# Mutating a nanobody against a Domibacillus DUF1871 protein

The target, a DUF1871 domain-containing protein from Domibacillus: MNETAQLNFALADVLQAFDPYKAGEGFYETEMADAIFAVHQQEDAVQLAAEIRRIYEHSFDEPMPGGNPIKLAETLLVIKNNSSCSL

The starting binder, a nanobody (VHH): EVQLVESGGGLVQPGGSLTLSCAASGSISRIALMAWYRQAPGKKRELVAGITARGTTVYMDSVKGRFTISRDNAKNSVYLQMNSLRAEDTAVYYCTAYIFEPGDPDPTDYWGQGTLVTVSS

Predicted starting complex, target first:
Amino acid sequence: MNETAQLNFALADVLQAFDPYKAGEGFYETEMADAIFAVHQQEDAVQLAAEIRRIYEHSFDEPMPGGNPIKLAETLLVIKNNSSCSL
Amino acid sequence: EVQLVESGGGLVQPGGSLTLSCAASGSISRIALMAWYRQAPGKKRELVAGITARGTTVYMDSVKGRFTISRDNAKNSVYLQMNSLRAEDTAVYYCTAYIFEPGDPDPTDYWGQGTLVTVSS
Repeated sequence: MNETAQLNFALADVLQAFDPYKAGEGFYETEMADAIFAVHQQEDAVQLAAEIRRIYEHSFDEPMPGGNPIKLAETLLVIKNNSSCSL
Repeated sequence: EVQLVESGGGLVQPGGSLTLSCAASGSISRIALMAWYRQAPGKKRELVAGITARGTTVYMDSVKGRFTISRDNAKNSVYLQMNSLRAEDTAVYYCTAYIFEPGDPDPTDYWGQGTLVTVSS
């Protein structure tokens, strides 16, 4: 498995556990894809958390409980930044 | 509450090997990620290796090919096999678990107390 695919699988595995609206597994596939793209575009955890919130709130048309998911964003960036995928 | 207990640290010579173990216990719902971090004196804490609930692994570049993370789902345990140890691997190693609850807007992280690994002649 190449390094980029390994990285994206790890990000998806973490995001799959994130269920802020209690919608259940499988109800966030579009949001997860958009969040993974955002991880690759952002270097700052605060900005990434705000983008993730915006993605999910747009889909659900409801404020995200608890505001910005800062710990989630930090975890995703740690995974990205420790990847050995050189481009 | 989740409790993480590390073991396996110690003194080892350069080129040697150690296996770290971490067992998670308590009220465990869904562990999204288990990982090893390390911190040397005066340095930032850094992710060494992580393994997701589905078994996807990530490693920092300097340990790739030398360290292997694995898990035993039945025991909620994670292991770090450290081979070809170098002086720069000397640090306190912390086990972590990253847990989501449905409806929780931000996951909860749990940390062990750490186990010291010293690589020295």

The target site combines two helical stretches, Gln6 to Ala17 and Ile70 to Asn82, with adjoining loops that include Asp19 and Pro65 to Pro69. The binder meets it with its loops CDR1, CDR2 and CDR3 and some framework residues. Numbering is sequential along each chain, not by an antibody scheme, and residues are the binder's unless assigned to the target. All structures and outcomes here are computed predictions, untested by experiment. Each trial mutates the current lead, initially the starting binder.

Trial 1. Tyr98→His alters a CDR3 residue that rests against target Thr75. The short version: no predicted change in binding, so the current lead stays. Histidine only grazes that threonine, and Asp109 loses its salt bridge to target Lys71, which suggests that neither contact is essential.

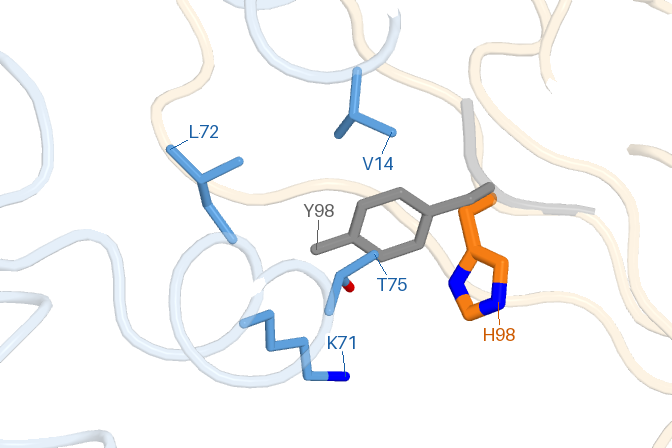
Tyr98→His beside target Val14, Lys71, Leu72 and Thr75, with the old side chain gray, the new one orange and target residues blue. Each close-up shows one of several predicted models, with close polar atoms joined by dashes; the discussion ignores those that don't recur across predictions.

Trial 2. Arg30→Val in CDR1 accompanies Asp106→Glu and Pro107→Gln in CDR3. Arg30 touches target Ala17, while Asp106 hydrogen-bonds to the backbone of target Lys71 and Leu72, and Pro107 lies against both. The set seems to leave predicted affinity intact and is not kept. Val30 makes little contact, Glu106 has no stable partner and Tyr98 loses its packing, but Gln107 hydrogen-bonds to target Thr75, possibly offsetting these losses.

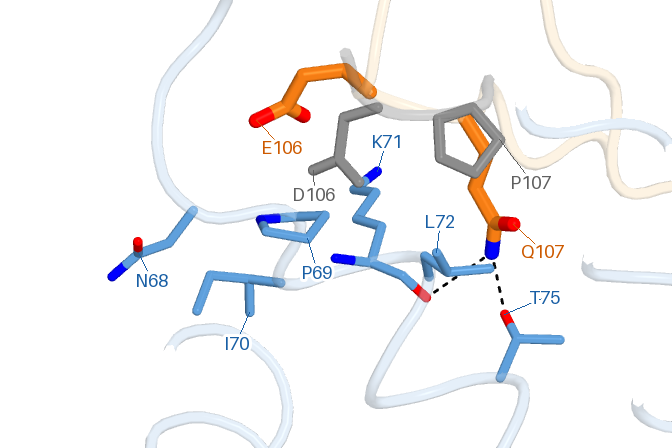
Asp106→Glu and Pro107→Gln beside target Asn68 to Leu72 and Thr75.

Trial 3. Asp109→Tyr replaces the CDR3 carboxylate that pairs with target Lys71. It is likely a major setback, and no reliable binding pose emerges. The same salt bridge disappears harmlessly in trial 1, so the cause may instead be the bulky ring or the loss of negative charge.

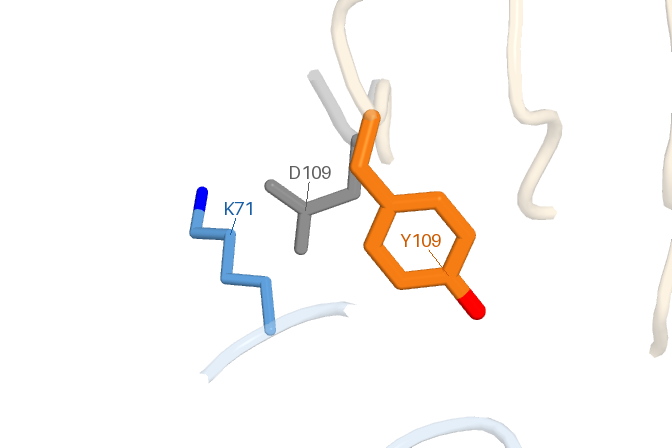
Asp109→Tyr near target Lys71, laid onto the earlier design's pose.

Trial 4. Asp106→Leu puts a hydrocarbon side chain of similar size where aspartate touches target Pro69 and bonds to the backbone of target Lys71 and Leu72. In short, predicted binding is far worse. The binder finds no dependable placement. Backbone NH groups exposed at the start of a helix favor a nearby negative charge, which is plausibly what leucine lacks.

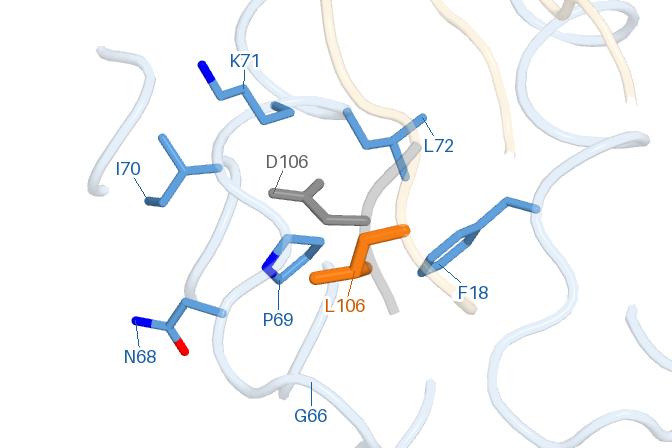
Asp106→Leu among target Phe18, Gly66 and Asn68 to Leu72.

Trial 5. Pro105→Asp changes a CDR3 residue lying against target Pro65 and Gly66. Modelled affinity seems unaffected, and proline stays. The aspartate touches target Pro20 and Pro65 and forms a salt bridge with target Lys22, while Leu33 reaches target Ile79. The new ion pair may only repay the cost of taking its charges out of water.

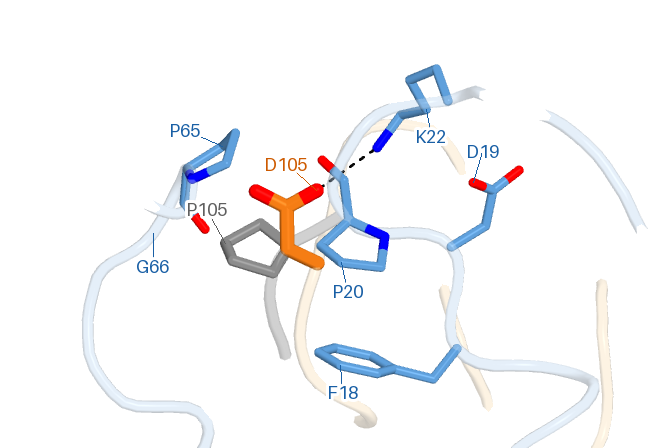
Pro105→Asp beside target Phe18 to Pro20, Lys22, Pro65 and Gly66.

Trial 6. Arg30→Tyr, Tyr59→Asn and Asp106→Val span all three CDRs. Arg30 meets target Ala17, Tyr59 skims target Asn82 to Ser84, and Asp106 bonds to the target backbone. The combination is likely a severe setback, with no credible pose. Given trial 4, losing the carboxylate could be enough, although the three effects cannot be separated.

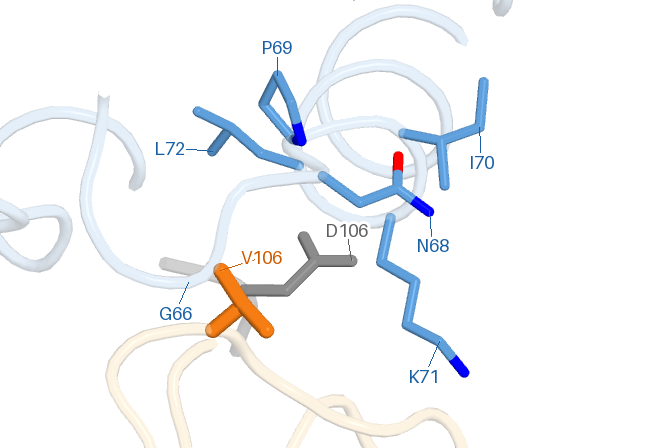
Asp106→Val beside target Gly66 and Asn68 to Leu72.

Trial 7. Ala32→Val enlarges a CDR1 residue that only brushes target Val14 and Ala17. The short version: binding is expected to stay the same, and the mutation is dropped. Valine makes equally faint contact, which may explain the result. Elsewhere, Leu33 gains target Ile79, Arg54 settles against target Gln16, and Pro105 trades target Pro65 and Gly66 for target Pro20.

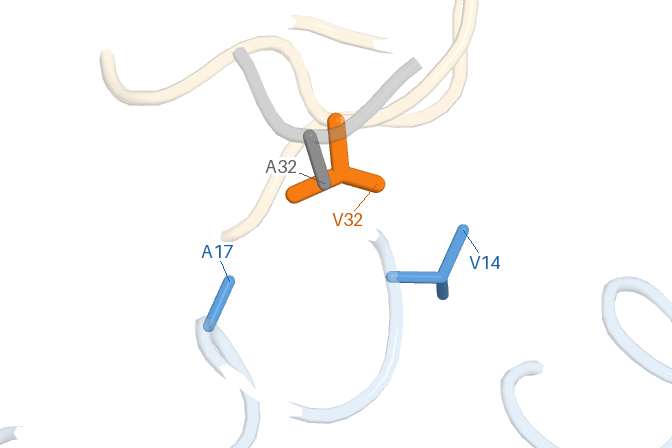
Ala32→Val near target Val14 and Ala17.

Trial 8. Val58→Phe places an aromatic ring in CDR2, where valine scarcely reaches target Ala10 and Ile79. The mutation seems to enhance predicted affinity, and this variant becomes the current lead. Phenylalanine presses against both residues, probably filling a hydrophobic gap between the helices. Pro105 also gains contact with target Pro69, while Tyr98 loses its packing against target Thr75.

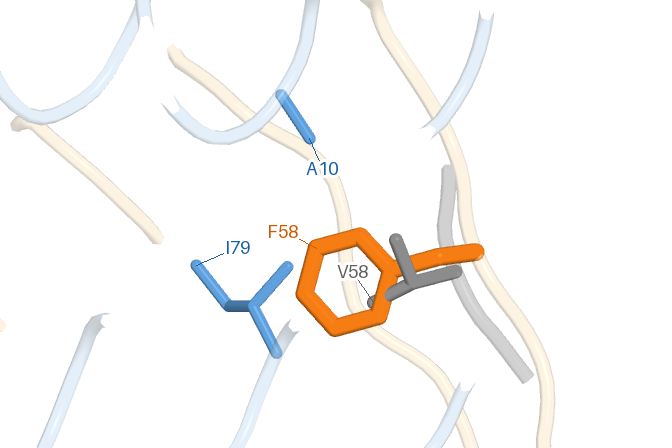
Val58→Phe beside target Ala10 and Ile79.

Trial 9. Pro102→Trp, Gly103→Ser and Asp106→Glu all fall in CDR3. Pro102 lightly touches target Asp19 and Lys22, Gly103 shares a backbone-to-backbone hydrogen bond with target Asp19, and Asp106 bonds to the backbone of target Ile70 and Lys71. The set is likely a setback. Trp102 leans on target Lys22 and Glu106 preserves the backbone bonds, but Ser103 loses the glycine's bond, and Asp61 and Pro105 also shed contacts. The loop may need a conformation that glycine adopts more easily, though no trial changes it alone.

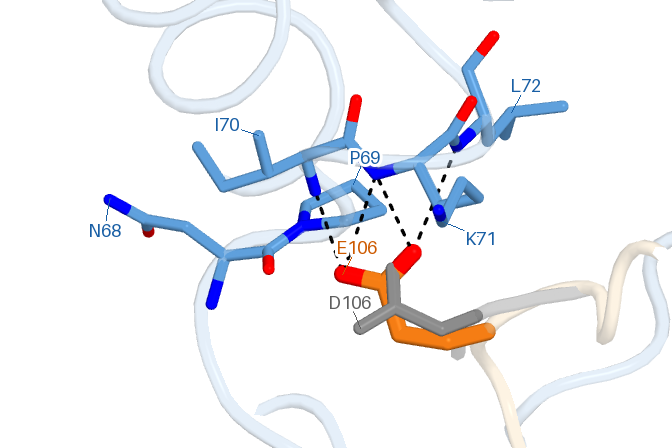
Asp106→Glu beside target Asn68 to Leu72.

Trial 10. Ala32→Gly, Thr56→Val and Tyr98→Glu come together. Ala32 grazes target Ala17, and Tyr98 grazes target Thr75. Thr56, in CDR2, lies against target Phe9 and Ala10 and hydrogen-bonds to target Asp13. In short, predicted binding is better, and all three mutations enter the current lead. Glu98 hydrogen-bonds to target Thr75, Val56 keeps its packing without the polar bond, and Gly32 remains peripheral. Arg30 gains a salt bridge to target Asp19, and Leu33 meets target Thr75. The new polar contacts may account for the gain, but no single mutation can be credited.

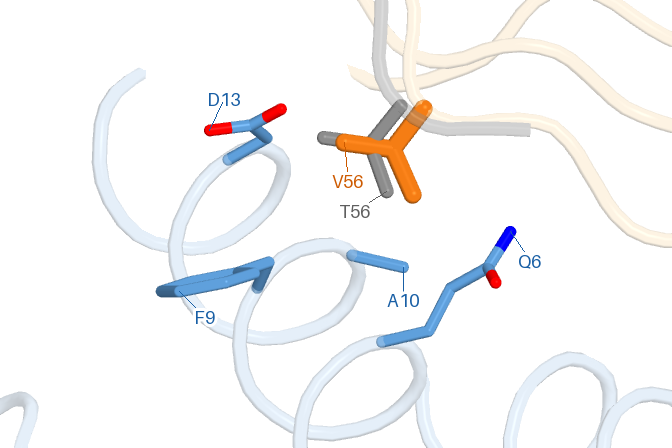
Thr56→Val beside target Gln6, Phe9, Ala10 and Asp13.

Trial 11. Ile31→Gln in CDR1 joins Gly103→Ile and Pro107→Asn. Ile31 just reaches target Ala17, Gly103 bonds to target Asp19, and Pro107 rests on target Lys71 and Leu72. Together they seem to diminish predicted affinity sharply, leaving no trustworthy pose. A branched side chain in place of glycine could distort CDR3, in keeping with trial 9, but either other mutation may contribute.

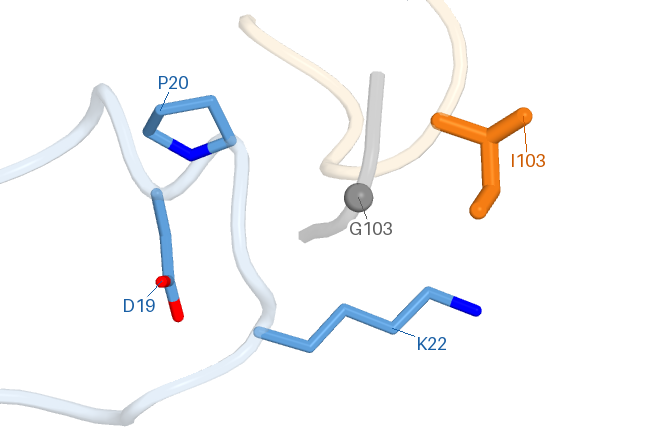
Gly103→Ile beside target Asp19, Pro20 and Lys22.

Trial 12. Arg30→Tyr, Ile31→Met and Pro102→Gln surround one patch. Arg30 pairs with target Asp19, which Pro102 also touches, and Ile31 skims target Ala17. This is likely a large setback, and the complex cannot be placed with confidence. Tyrosine cannot preserve the salt bridge, and replacing isoleucine or proline may also unsettle the loops.

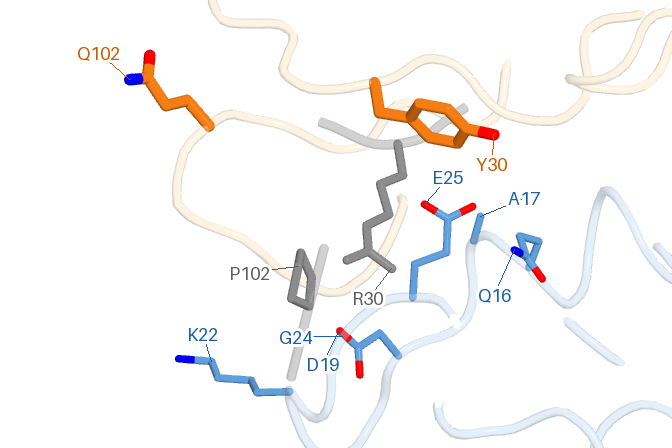
Arg30→Tyr and Pro102→Gln laid onto the earlier design's pose, near target Gln16, Ala17, Asp19, Lys22 and Glu25.

Trial 13. Asp106→Lys reverses the charge of a residue now bonded to the backbone of target Ile70, Lys71 and Leu72. The short version: far worse predicted binding, with no reliable pose. Lysine's charged amine cannot accept those hydrogen bonds and is probably repelled by both the helix's positive end and target Lys71.

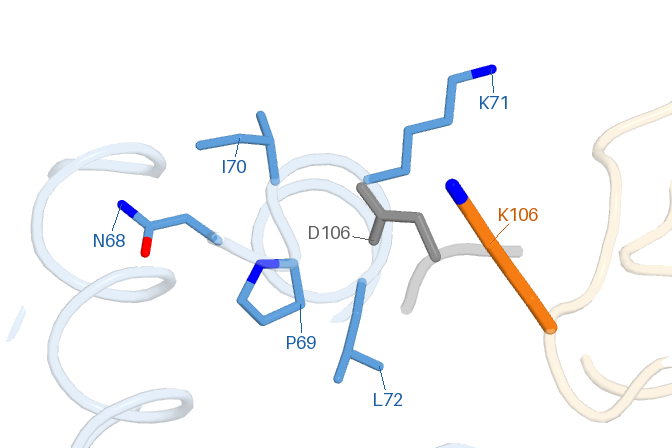
Asp106→Lys laid onto the earlier design's pose, beside target Asn68 to Leu72.

Trial 14. Arg30→Tyr, Asp104→Met and Asp106→Met replace charged side chains with neutral ones. Arg30 pairs with target Asp19, Asp104 in CDR3 brushes target Phe18 and Pro20, and Asp106 caps the target helix. Modelled affinity seems to fall steeply, and no convincing complex forms. Loss of the acid at position 106 is again a plausible cause, though it is not isolated here.

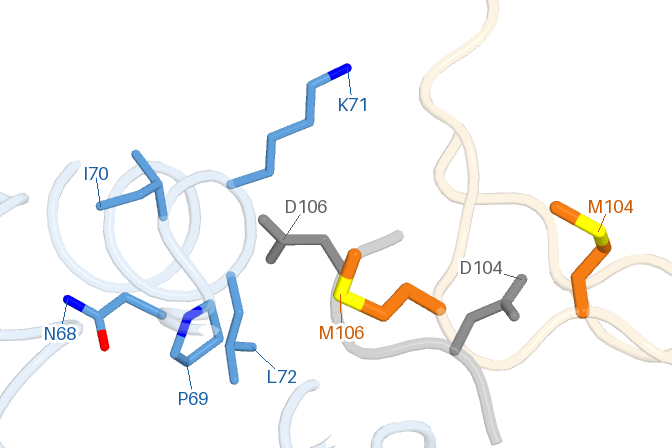
Asp106→Met and Asp104→Met laid onto the earlier design's pose, with target Asn68 to Leu72.

Trial 15. Asp106→Leu returns, now in a current lead whose aspartate bonds to the backbone of target Ile70 to Leu72. It is likely a major setback once more, with no dependable pose. The gains from trials 8 and 10 apparently cannot substitute for this carboxylate.

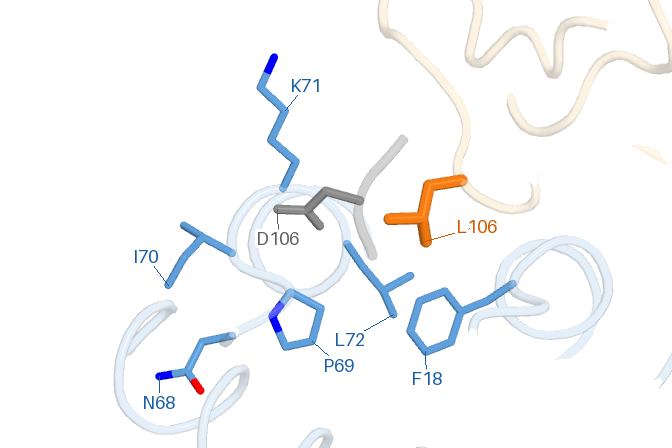
Asp106→Leu laid onto the earlier design's pose, beside target Phe18 and Asn68 to Leu72.

Trial 16. Leu33→Tyr, Thr52→Val and Pro102→Tyr alter one residue in each CDR. Leu33 touches target Thr75, Thr52 hydrogen-bonds to target Asp13, and Pro102 rests on target Asp19. In brief, binding is predicted to be far worse. Tyr33 and Val52 retain their packing, but valine has no hydroxyl for the bond, and Tyr102 only grazes target Lys22. Gly103 also loses its backbone bond. These losses probably outweigh a new hydrogen bond from Arg54 to target Gln16.

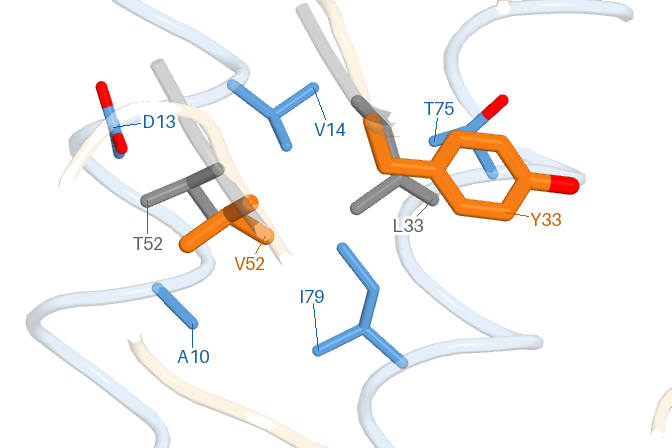
Thr52→Val and Leu33→Tyr among target Ala10, Asp13, Val14, Thr75 and Ile79.

Trial 17. Pro107→Ser exchanges the ring lying against target Lys71 and Leu72 for a small polar side chain. It seems to enhance predicted affinity and joins the current lead. Serine hardly touches either residue, so contacts do not explain the gain. A small, less constrained residue may let CDR3 settle more comfortably. The larger glutamine and asparagine, tried only in combinations, offer no clean comparison.

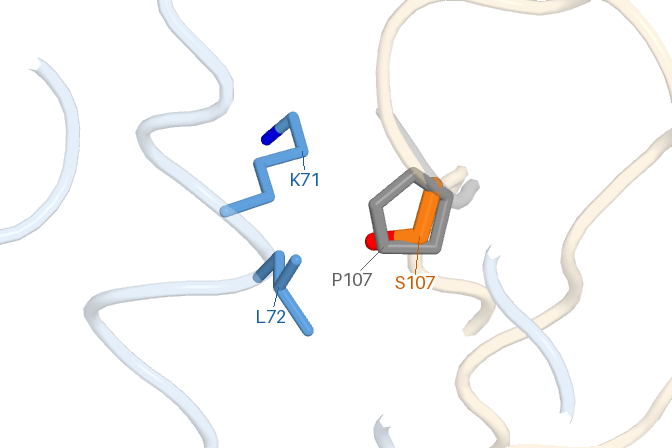
Pro107→Ser beside target Lys71 and Leu72.

Trial 18. Ile31→Val trims one carbon from a side chain in marginal contact with target Ala17. It is likely a large setback and is discarded. Val31 has no lasting target contact, Arg30 loses its salt bridge to target Asp19, and framework Leu47 leaves target Val78, although Asp109 pairs again with target Lys71. Isoleucine may support CDR1 from within, which would also fit trials 11 and 12.

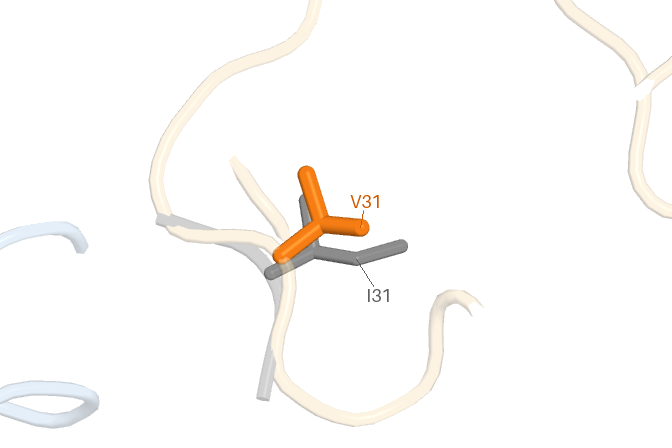
Ile31→Val, with no target residue close enough to be drawn.

The best design overall comes from trial 17 and carries Ala32→Gly, Thr56→Val, Val58→Phe, Tyr98→Glu and Pro107→Ser. It has a confidently modelled interface and is predicted to bind far better than the starting binder.

Its sequence: EVQLVESGGGLVQPGGSLTLSCAASGSISRIGLMAWYRQAPGKKRELVAGITARGVTFYMDSVKGRFTISRDNAKNSVYLQMNSLRAEDTAVYYCTAEIFEPGDPDSTDYWGQGTLVTVSS

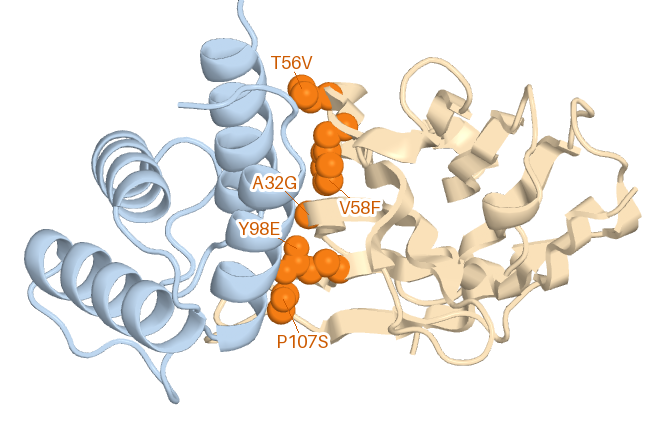
The final complex, with the target pale blue, the binder pale orange and side chains that differ from the start as orange spheres.

Against this target, the predictions most consistently favor an acid at binder position 106, facing the helix that begins at target Ile70. Aspartate fits, and glutamate is tolerated in one combination. They also favor an aromatic ring at 58 against target Ile79, serine at 107, isoleucine at 31, and Gly32, Val56 and Glu98 as a group. Further polar contacts link Arg30 and Gly103 to target Asp19, and Thr52 and Arg54 to target Asp13. Phe100, against target Val14, Ala17, Phe18 and Leu72, and Leu47, against target Val78, supply hydrophobic packing, though neither is varied.

The predictions disfavor hydrophobic or positive side chains at 106, tyrosine at 109 and even a small trim at 31. Less certainly, because the evidence comes from combinations, they argue against adding a side chain at 103, removing the hydroxyl at 52, replacing Pro102 or placing tyrosine at 30.